Antibody Mutations Against a Lumosvirus Minor Tail Protein

A glutamate in a loop between two strands is the most distinctive residue of this site on the Lumosvirus minor tail protein. Nearby lies a largely uncharged surface that includes tyrosine, methionine and phenylalanine. The binder is an antibody Fv, numbered sequentially along each chain. All structures and binding outcomes here are computed estimates, and none has been measured.

Target sequence: MPTIAVYAMDTEGQQQQGSVTVPDEADVQAAALALRDELISRGYFCSPQYIIRDSVESPLTVGEASFTMTTEAYRVAEIPAELL

Starting antibody: VH: QVQLQQSDAELVKPGASVKISCKASGYTFTNHYMHWAKQKPEQGLEWIGYIKISNGNTKYNEKFKGKATLTADKSSSTAYMQLNSLTSEDSAVYFCKRGLLDHWGQGTTLTVSS VL: DIQMTQSPASLSVSVGETVTITCRASENVFSFVAWYQQKQGKSPQLLVYASDNLADGVPSRFSGSGSGTQYSLKINSLQSEDFGSYYCQHLFNGPHTFGGGTRLEIK

In silico complex, binder last:
């Protein structure tokens, strides 16, 4: 399940971040827009870019023991200007 | 009307310390951060750091750690920047600035003479 | 530290012309870039924040654009009161560094 993060800044110049986890990759742009709209409604200035964090769980076996390994990848995406 | 009134120009000797003041009026002082910047002739602007007035928390540009100390007095609505161990490289105009908004102090000229 | 490389360092133009000043960030600053105007002997004044938002009271002939590492300030139909120095600043991670400045002179 990907996590979306939007960078925001307040009127003091402090950097803030909002994030949300969505069930599907197909939902990431809509989620980024919704999160951006919510942060703007709270008085923040938001980047048109957002971060997608993908977590992948894989099995890891050590001897007879079974574990879950989590790996994370980050990528930058941008909300198309026509949607802003 | 928001105003940031800085202290008068300073002429000091190398090795001394100076404390520049920035008196705020026309807004709720404790609701905002105060930022500081340095400007040398022909070298442009450098960000020094900020102080969160409500709780005194500070953040500094690494270049100015040990050189600058940011404080504030809530009762007088005044922010301060102390500069230590002065050298000729510290000769500049110093500005205070409220947050992201366009409210800069008038600047304080510091001259460190050998 | 994120560096802001501003160009040109100086520019001589006539009233009525269009000017573009650029800043390149050494890494992505996520459009958290401000532009300032400074007249000689005066404090800087905010023109643009968050890359493309015009500050209150700033004439519409000023505009900002850019994302990622490349940012620009544009002045359309230059007026005599527009000459002075211009600076970009990023407001992202680390120290909020300024560009080296652009001196805009009237021909």

Antibody residues are marked heavy or light. Initially, heavy His32, Tyr33 and His35 surround target Glu12, while light Phe30, Phe32 and Phe92 gather around target Tyr7. Each step is compared with the parent sequence, the best design up to that point.

Problem: What happens with tyrosine in place of light Phe32 in CDR-L1 and glutamine in place of light Phe92 in CDR-L3?

Solution: The pair is predicted to be severely damaging and is dropped. In the parent, light Phe32 covers target Tyr7, Ala8, Met9, Cys46 and Ser47, and light Phe92 meets target Tyr7 and Gln15. Added polarity may suit this surface poorly, but the variant has no reliable pose to inspect.

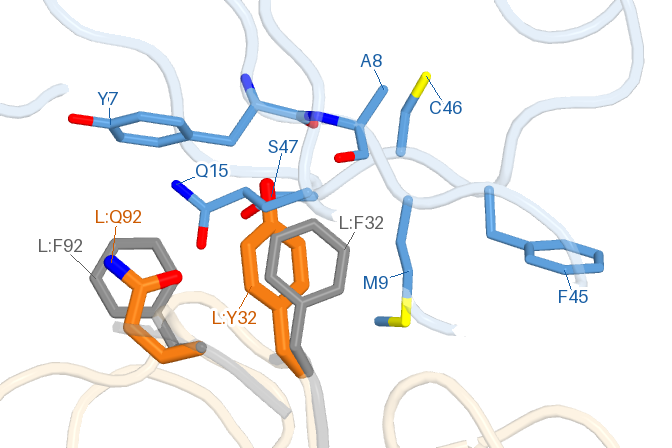
Light Tyr32 and Gln92 overlaid on the parent pose near target Tyr7, Met9 and Gln15, with old side chains gray, new ones orange and target residues blue. Throughout, dashed lines are the polar contacts of just the one model drawn; the discussion ignores those that don't recur across predictions.

Problem: How does CDR-L1 fare with tyrosine in place of light Phe30 and leucine in place of light Phe32?

Solution: Severe damage is predicted, so the parent stays. Light Phe30 normally lies against target Tyr7, Ser47, Gln49, Ile51 and Val76. Its new hydroxyl or the loss of the neighboring flat ring could spoil the fit, though the uncertain model cannot say which.

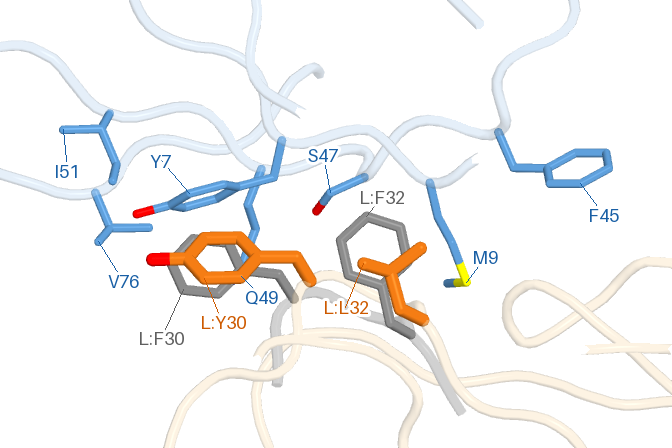
Light Tyr30 and Leu32 overlaid on the parent pose near target Tyr7, Met9 and Ile51.

Problem: What follows from threonine in place of heavy Tyr50 in CDR-H2 and histidine in place of light Phe92?

Solution: This combination is predicted to be highly damaging and is discarded. Heavy Tyr50 touches and hydrogen-bonds to target Gln14, which the short threonine probably cannot reach, and histidine brings a more polar ring toward target Tyr7. No dependable complex emerges to test either idea.

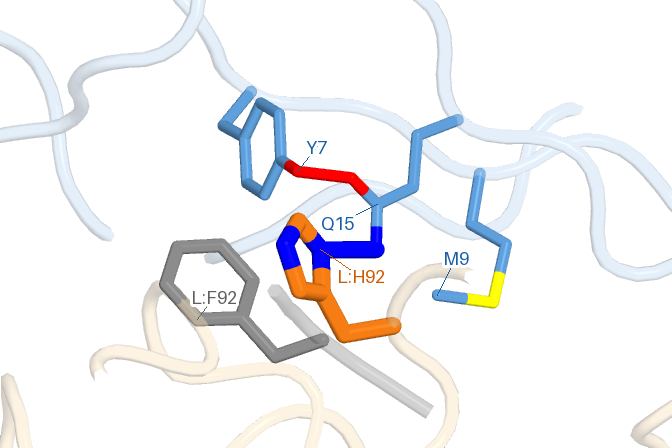
Histidine in place of light Phe92, with target Tyr7, Met9 and Gln15.

Problem: What about aspartate in place of heavy His35 in CDR-H1 and serine in place of light Asn28 in CDR-L1?

Solution: The mutations are predicted to be very damaging together and are not kept. Heavy His35 hydrogen-bonds to the backbone of target Glu12, and light Asn28 to target Gln49. Both replacements are shorter, and aspartate adds negative charge near a glutamate, but with the pose unresolved these remain possible causes only.

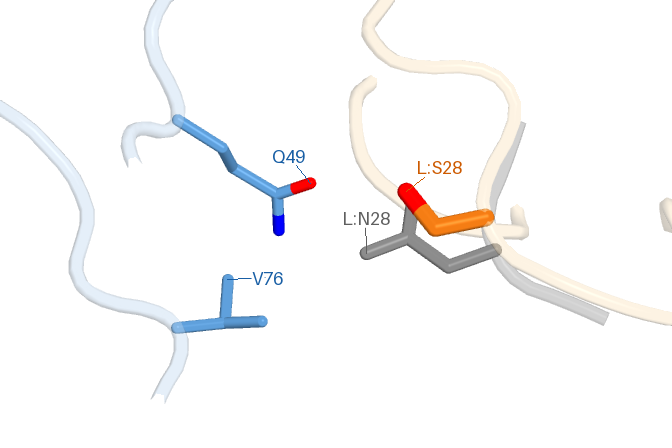
Light Ser28 overlaid on the parent pose near target Gln49 and Val76.

Problem: What is the effect of arginine in place of heavy Tyr33 in CDR-H1 and threonine in place of heavy Leu101 in CDR-H3?

Solution: The prediction is again severely damaging, and the parent stands. Heavy Tyr33 rests against target Glu12 and Gln14, while heavy Leu101 only grazes target Thr11. Arginine's charge might seem to suit the glutamate, yet it sacrifices a ring, and the pair yields no trustworthy pose.

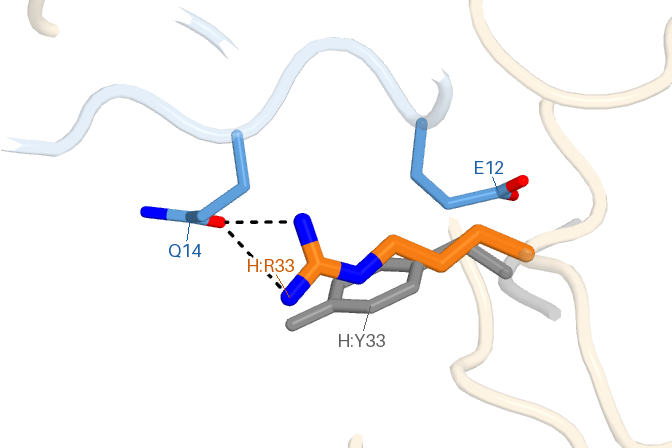
Arginine in place of heavy Tyr33, with target Glu12 and Gln14.

Problem: What does tyrosine in place of light Phe92 do alone?

Solution: It is predicted to be damaging and is rejected. The ring still meets target Tyr7, but its contact with target Gln15 gives way to a backbone hydrogen bond. The hydroxyl may be poorly accommodated, although the contacts offer no clear explanation.

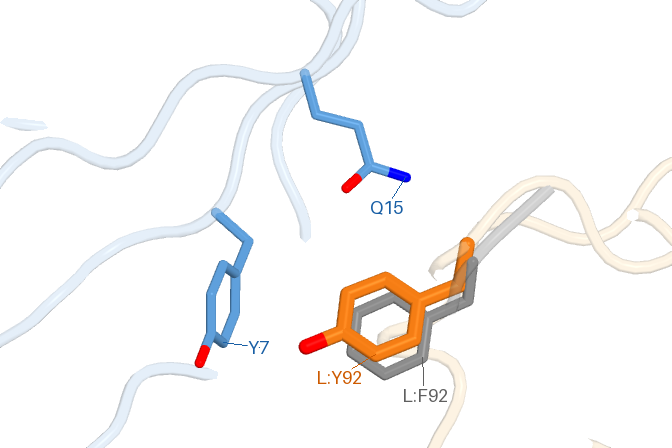
Tyrosine in place of light Phe92, with target Tyr7 and Gln15.

Problem: How does aspartate in place of heavy Asn31 in CDR-H1 fare?

Solution: This mutation is predicted to be advantageous and joins the parent sequence. Both residues merely brush target Glu12, so direct contact does not explain the gain. Heavy Tyr33 acquires a hydrogen bond to target Gln14, suggesting an indirect effect on how the loop sits.

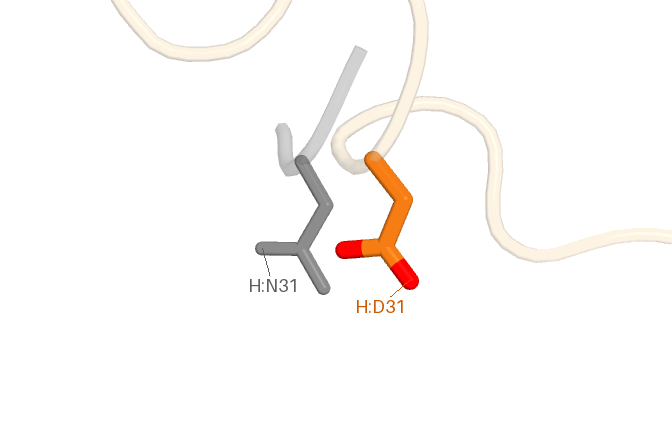
Aspartate in place of heavy Asn31, with no target residue close enough to draw.

Problem: What comes of lysine in place of heavy Gly99 in CDR-H3?

Solution: The change is predicted to be damaging and is left out. Glycine scarcely contacts target Thr11 and Glu12, whereas lysine presses against Glu12. Hydrogen bonds disappear between heavy Tyr33 and target Gln14, heavy His35 and target Glu12, and heavy Leu100 and target Thr11. The added bulk probably displaces the target loop.

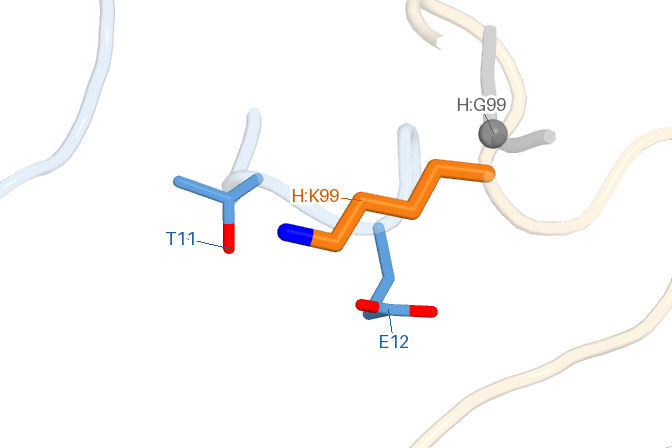
Lysine in place of heavy Gly99, with target Thr11 and Glu12.

Problem: What happens with lysine in place of heavy His35 and valine in place of light Phe32?

Solution: A strongly damaging result is predicted, and neither is retained. Lysine preserves the bond to the target Glu12 backbone, but valine keeps only target Met9 from the ring's broad footprint. Light Phe30 and Ser31 lose packing against target Ser47 and Pro48, and heavy Tyr33 loses its bond to target Gln14. The missing ring is a plausible cause, though lysine may contribute.

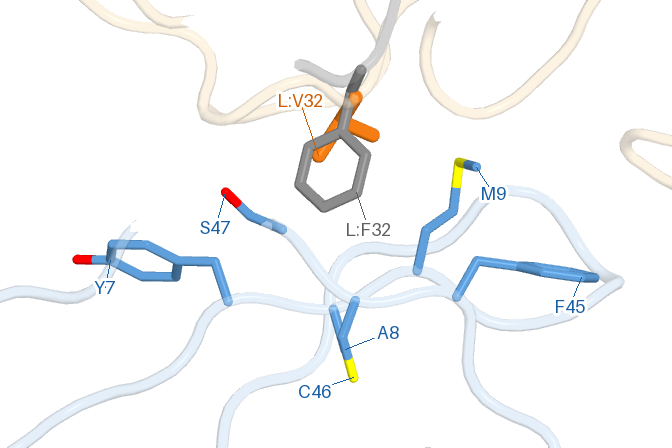
Valine in place of light Phe32, with target Tyr7, Met9, Phe45 and Cys46.

Problem: And serine in place of heavy His32 in CDR-H1, with tyrosine in place of light Phe92?

Solution: These are predicted to be severely damaging, leaving the parent unchanged and giving no credible pose. Heavy His32 both touches and hydrogen-bonds to target Glu12, and serine may be too short to do so. The tyrosine, beside target Tyr7, was already unfavorable alone in an earlier parent.

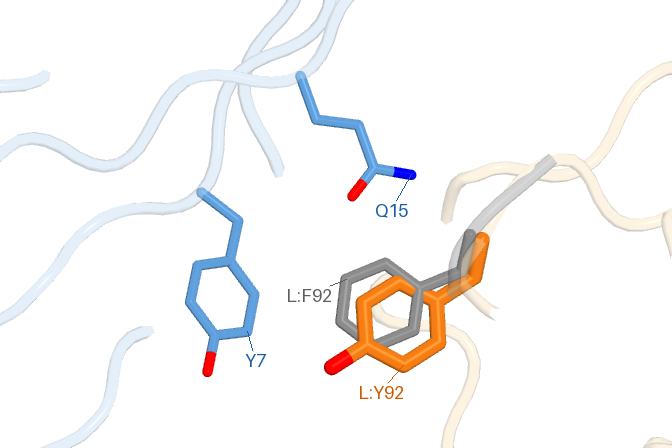
Tyrosine in place of light Phe92, beside target Tyr7 and Gln15.

Problem: What does tyrosine in place of heavy His32 do by itself?

Solution: This single mutation is predicted to be highly damaging and is dropped. The complex can no longer be modelled with confidence. Tyrosine can also donate a hydrogen bond, so histidine's particular size and geometry probably matter for meeting target Glu12.

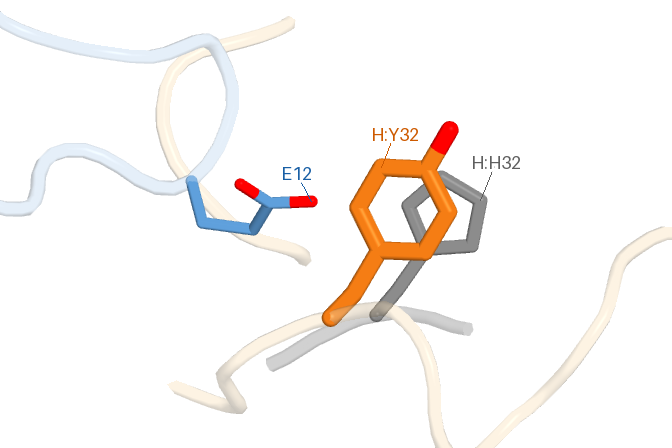
Tyrosine in place of heavy His32, with target Glu12.

Problem: What results from phenylalanine in place of light Asn28?

Solution: The predicted effect is damaging, so asparagine stays. The ring lies against target Gln49 and Val76 but cannot keep the hydrogen bond to Gln49. Light Ser31 takes up a bond to that glutamine while losing contact with target Pro48. The new packing apparently fails to repay this rearrangement.

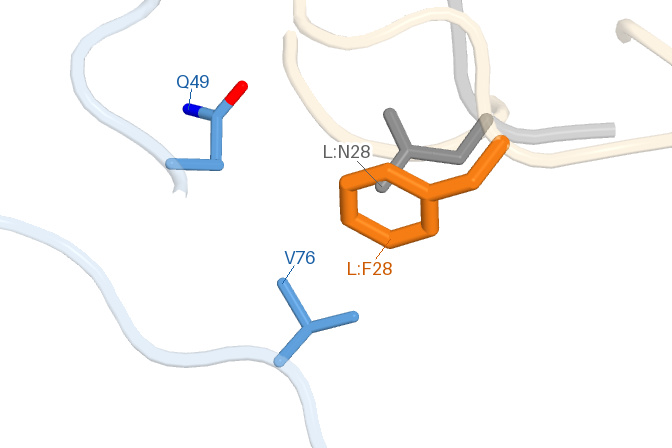
Phenylalanine in place of light Asn28, with target Gln49 and Val76.

Problem: What about asparagine in place of heavy Leu101 and tyrosine in place of light Asn28?

Solution: Together they are predicted to be very damaging and are discarded. Heavy Leu101 now rests against target Thr11, which asparagine hardly reaches. The tyrosine trades the bond to target Gln49 for contact with target Val76, and light Ser31 again bonds to Gln49. Light Phe30 and Phe32 lose packing against target Ser47 and Cys46, respectively. Either mutation could contribute.

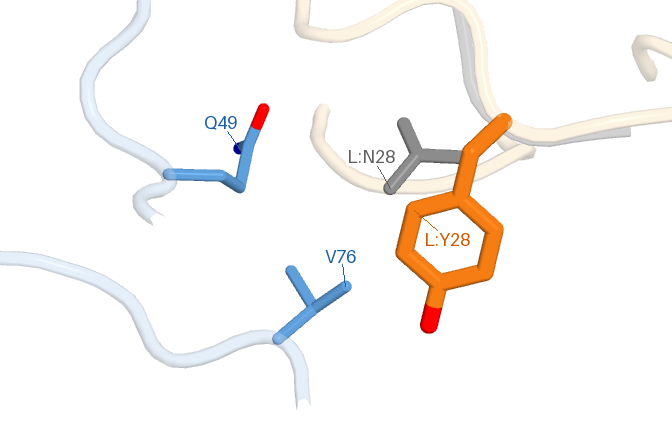
Tyrosine in place of light Asn28, with target Gln49 and Val76.

Problem: How does tryptophan in place of heavy Tyr33 fare?

Solution: Tryptophan is predicted to be advantageous and is carried forward. It keeps the backbone hydrogen bond to target Glu12 and spreads across target Glu12, Gly13 and Gln14. Glycine leaves its backbone open to a broad ring, and this coverage seems to outweigh the lost hydrogen bond to Gln14.

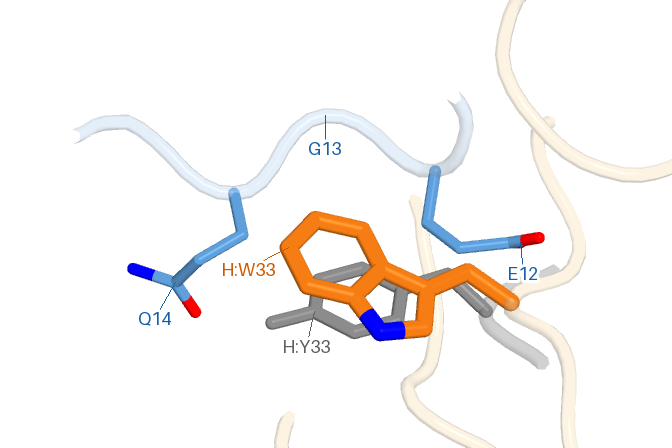
Tryptophan in place of heavy Tyr33, with target Glu12, Gly13 and Gln14.

Problem: With heavy Trp33 present, what does lysine in place of heavy Gly99 do?

Solution: It is once more predicted to be damaging, and glycine remains. Lysine touches target Gly13 and bonds to its backbone, and light Leu91 gains a backbone bond to target Gln15. However, heavy Trp33 loses Gly13, and heavy Leu100 loses packing against target Thr11 and Glu12. Crowding again seems likely.

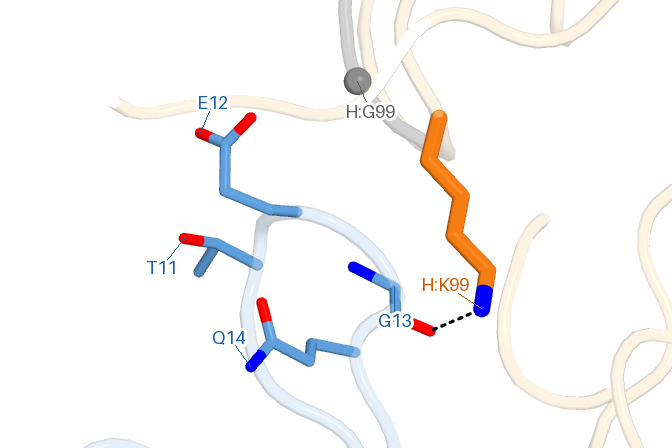
Lysine in place of heavy Gly99, with target Thr11, Glu12, Gly13 and Gln14.

Problem: What happens in CDR-H3 with isoleucine in place of heavy Leu101 and glycine in place of heavy Asp102?

Solution: The pair is predicted to be advantageous, and both are adopted. Isoleucine keeps leucine's contacts with target Thr11 and Phe45 and adds a backbone-to-backbone hydrogen bond with Thr11. Heavy Leu100 gains a similar bond with target Glu12 while giving up packing against target Met9, Thr11 and Glu12, and light Ala50 reaches target Phe45. Heavy position 102 has no lasting target contact either way. Glycine may let the loop settle, but neither mutation can be credited alone.

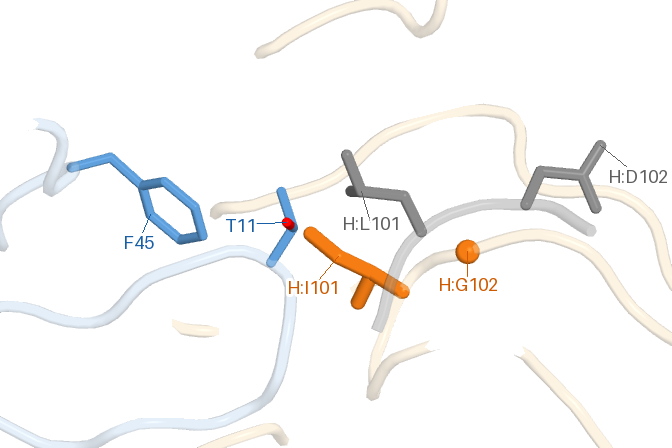
Isoleucine in place of heavy Leu101 and glycine in place of heavy Asp102, with target Thr11 and Phe45.

The best design overall carries heavy Asp31, Trp33, Ile101 and Gly102 with the original light chain. It is predicted to be far better than the start, with a confidently modelled interface.

Final antibody: VH: QVQLQQSDAELVKPGASVKISCKASGYTFTDHWMHWAKQKPEQGLEWIGYIKISNGNTKYNEKFKGKATLTADKSSSTAYMQLNSLTSEDSAVYFCKRGLIGHWGQGTTLTVSS VL: DIQMTQSPASLSVSVGETVTITCRASENVFSFVAWYQQKQGKSPQLLVYASDNLADGVPSRFSGSGSGTQYSLKINSLQSEDFGSYYCQHLFNGPHTFGGGTRLEIK

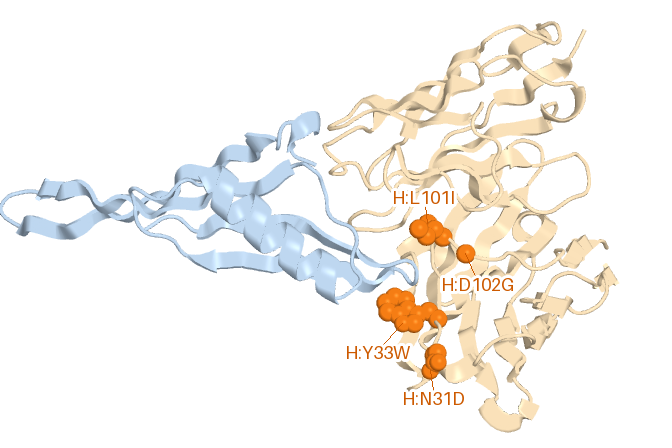
The final complex, with the target pale blue, the antibody pale orange and the changed side chains as orange spheres.

Around target Glu12, the predictions favor histidine at heavy 32, a broad tryptophan at heavy 33 and a hydrogen-bond donor at heavy 35, with aspartate at heavy 31 helping indirectly. In CDR-H3, they favor glycine at heavy 99 and nonpolar residues at heavy 100 and 101 whose backbones bond to the target loop, with heavy Ile101 accompanied by Gly102.

Around target Tyr7 and Met9, they favor phenylalanine at light 30, 32 and 92, although the first two were changed only in paired mutations. Target Gln49 appears to prefer the small amide of light Asn28. The predictions argue against tyrosine at heavy 32 or light 92, a ring at light 28, and lysine at heavy 99, even with an acidic target residue so close.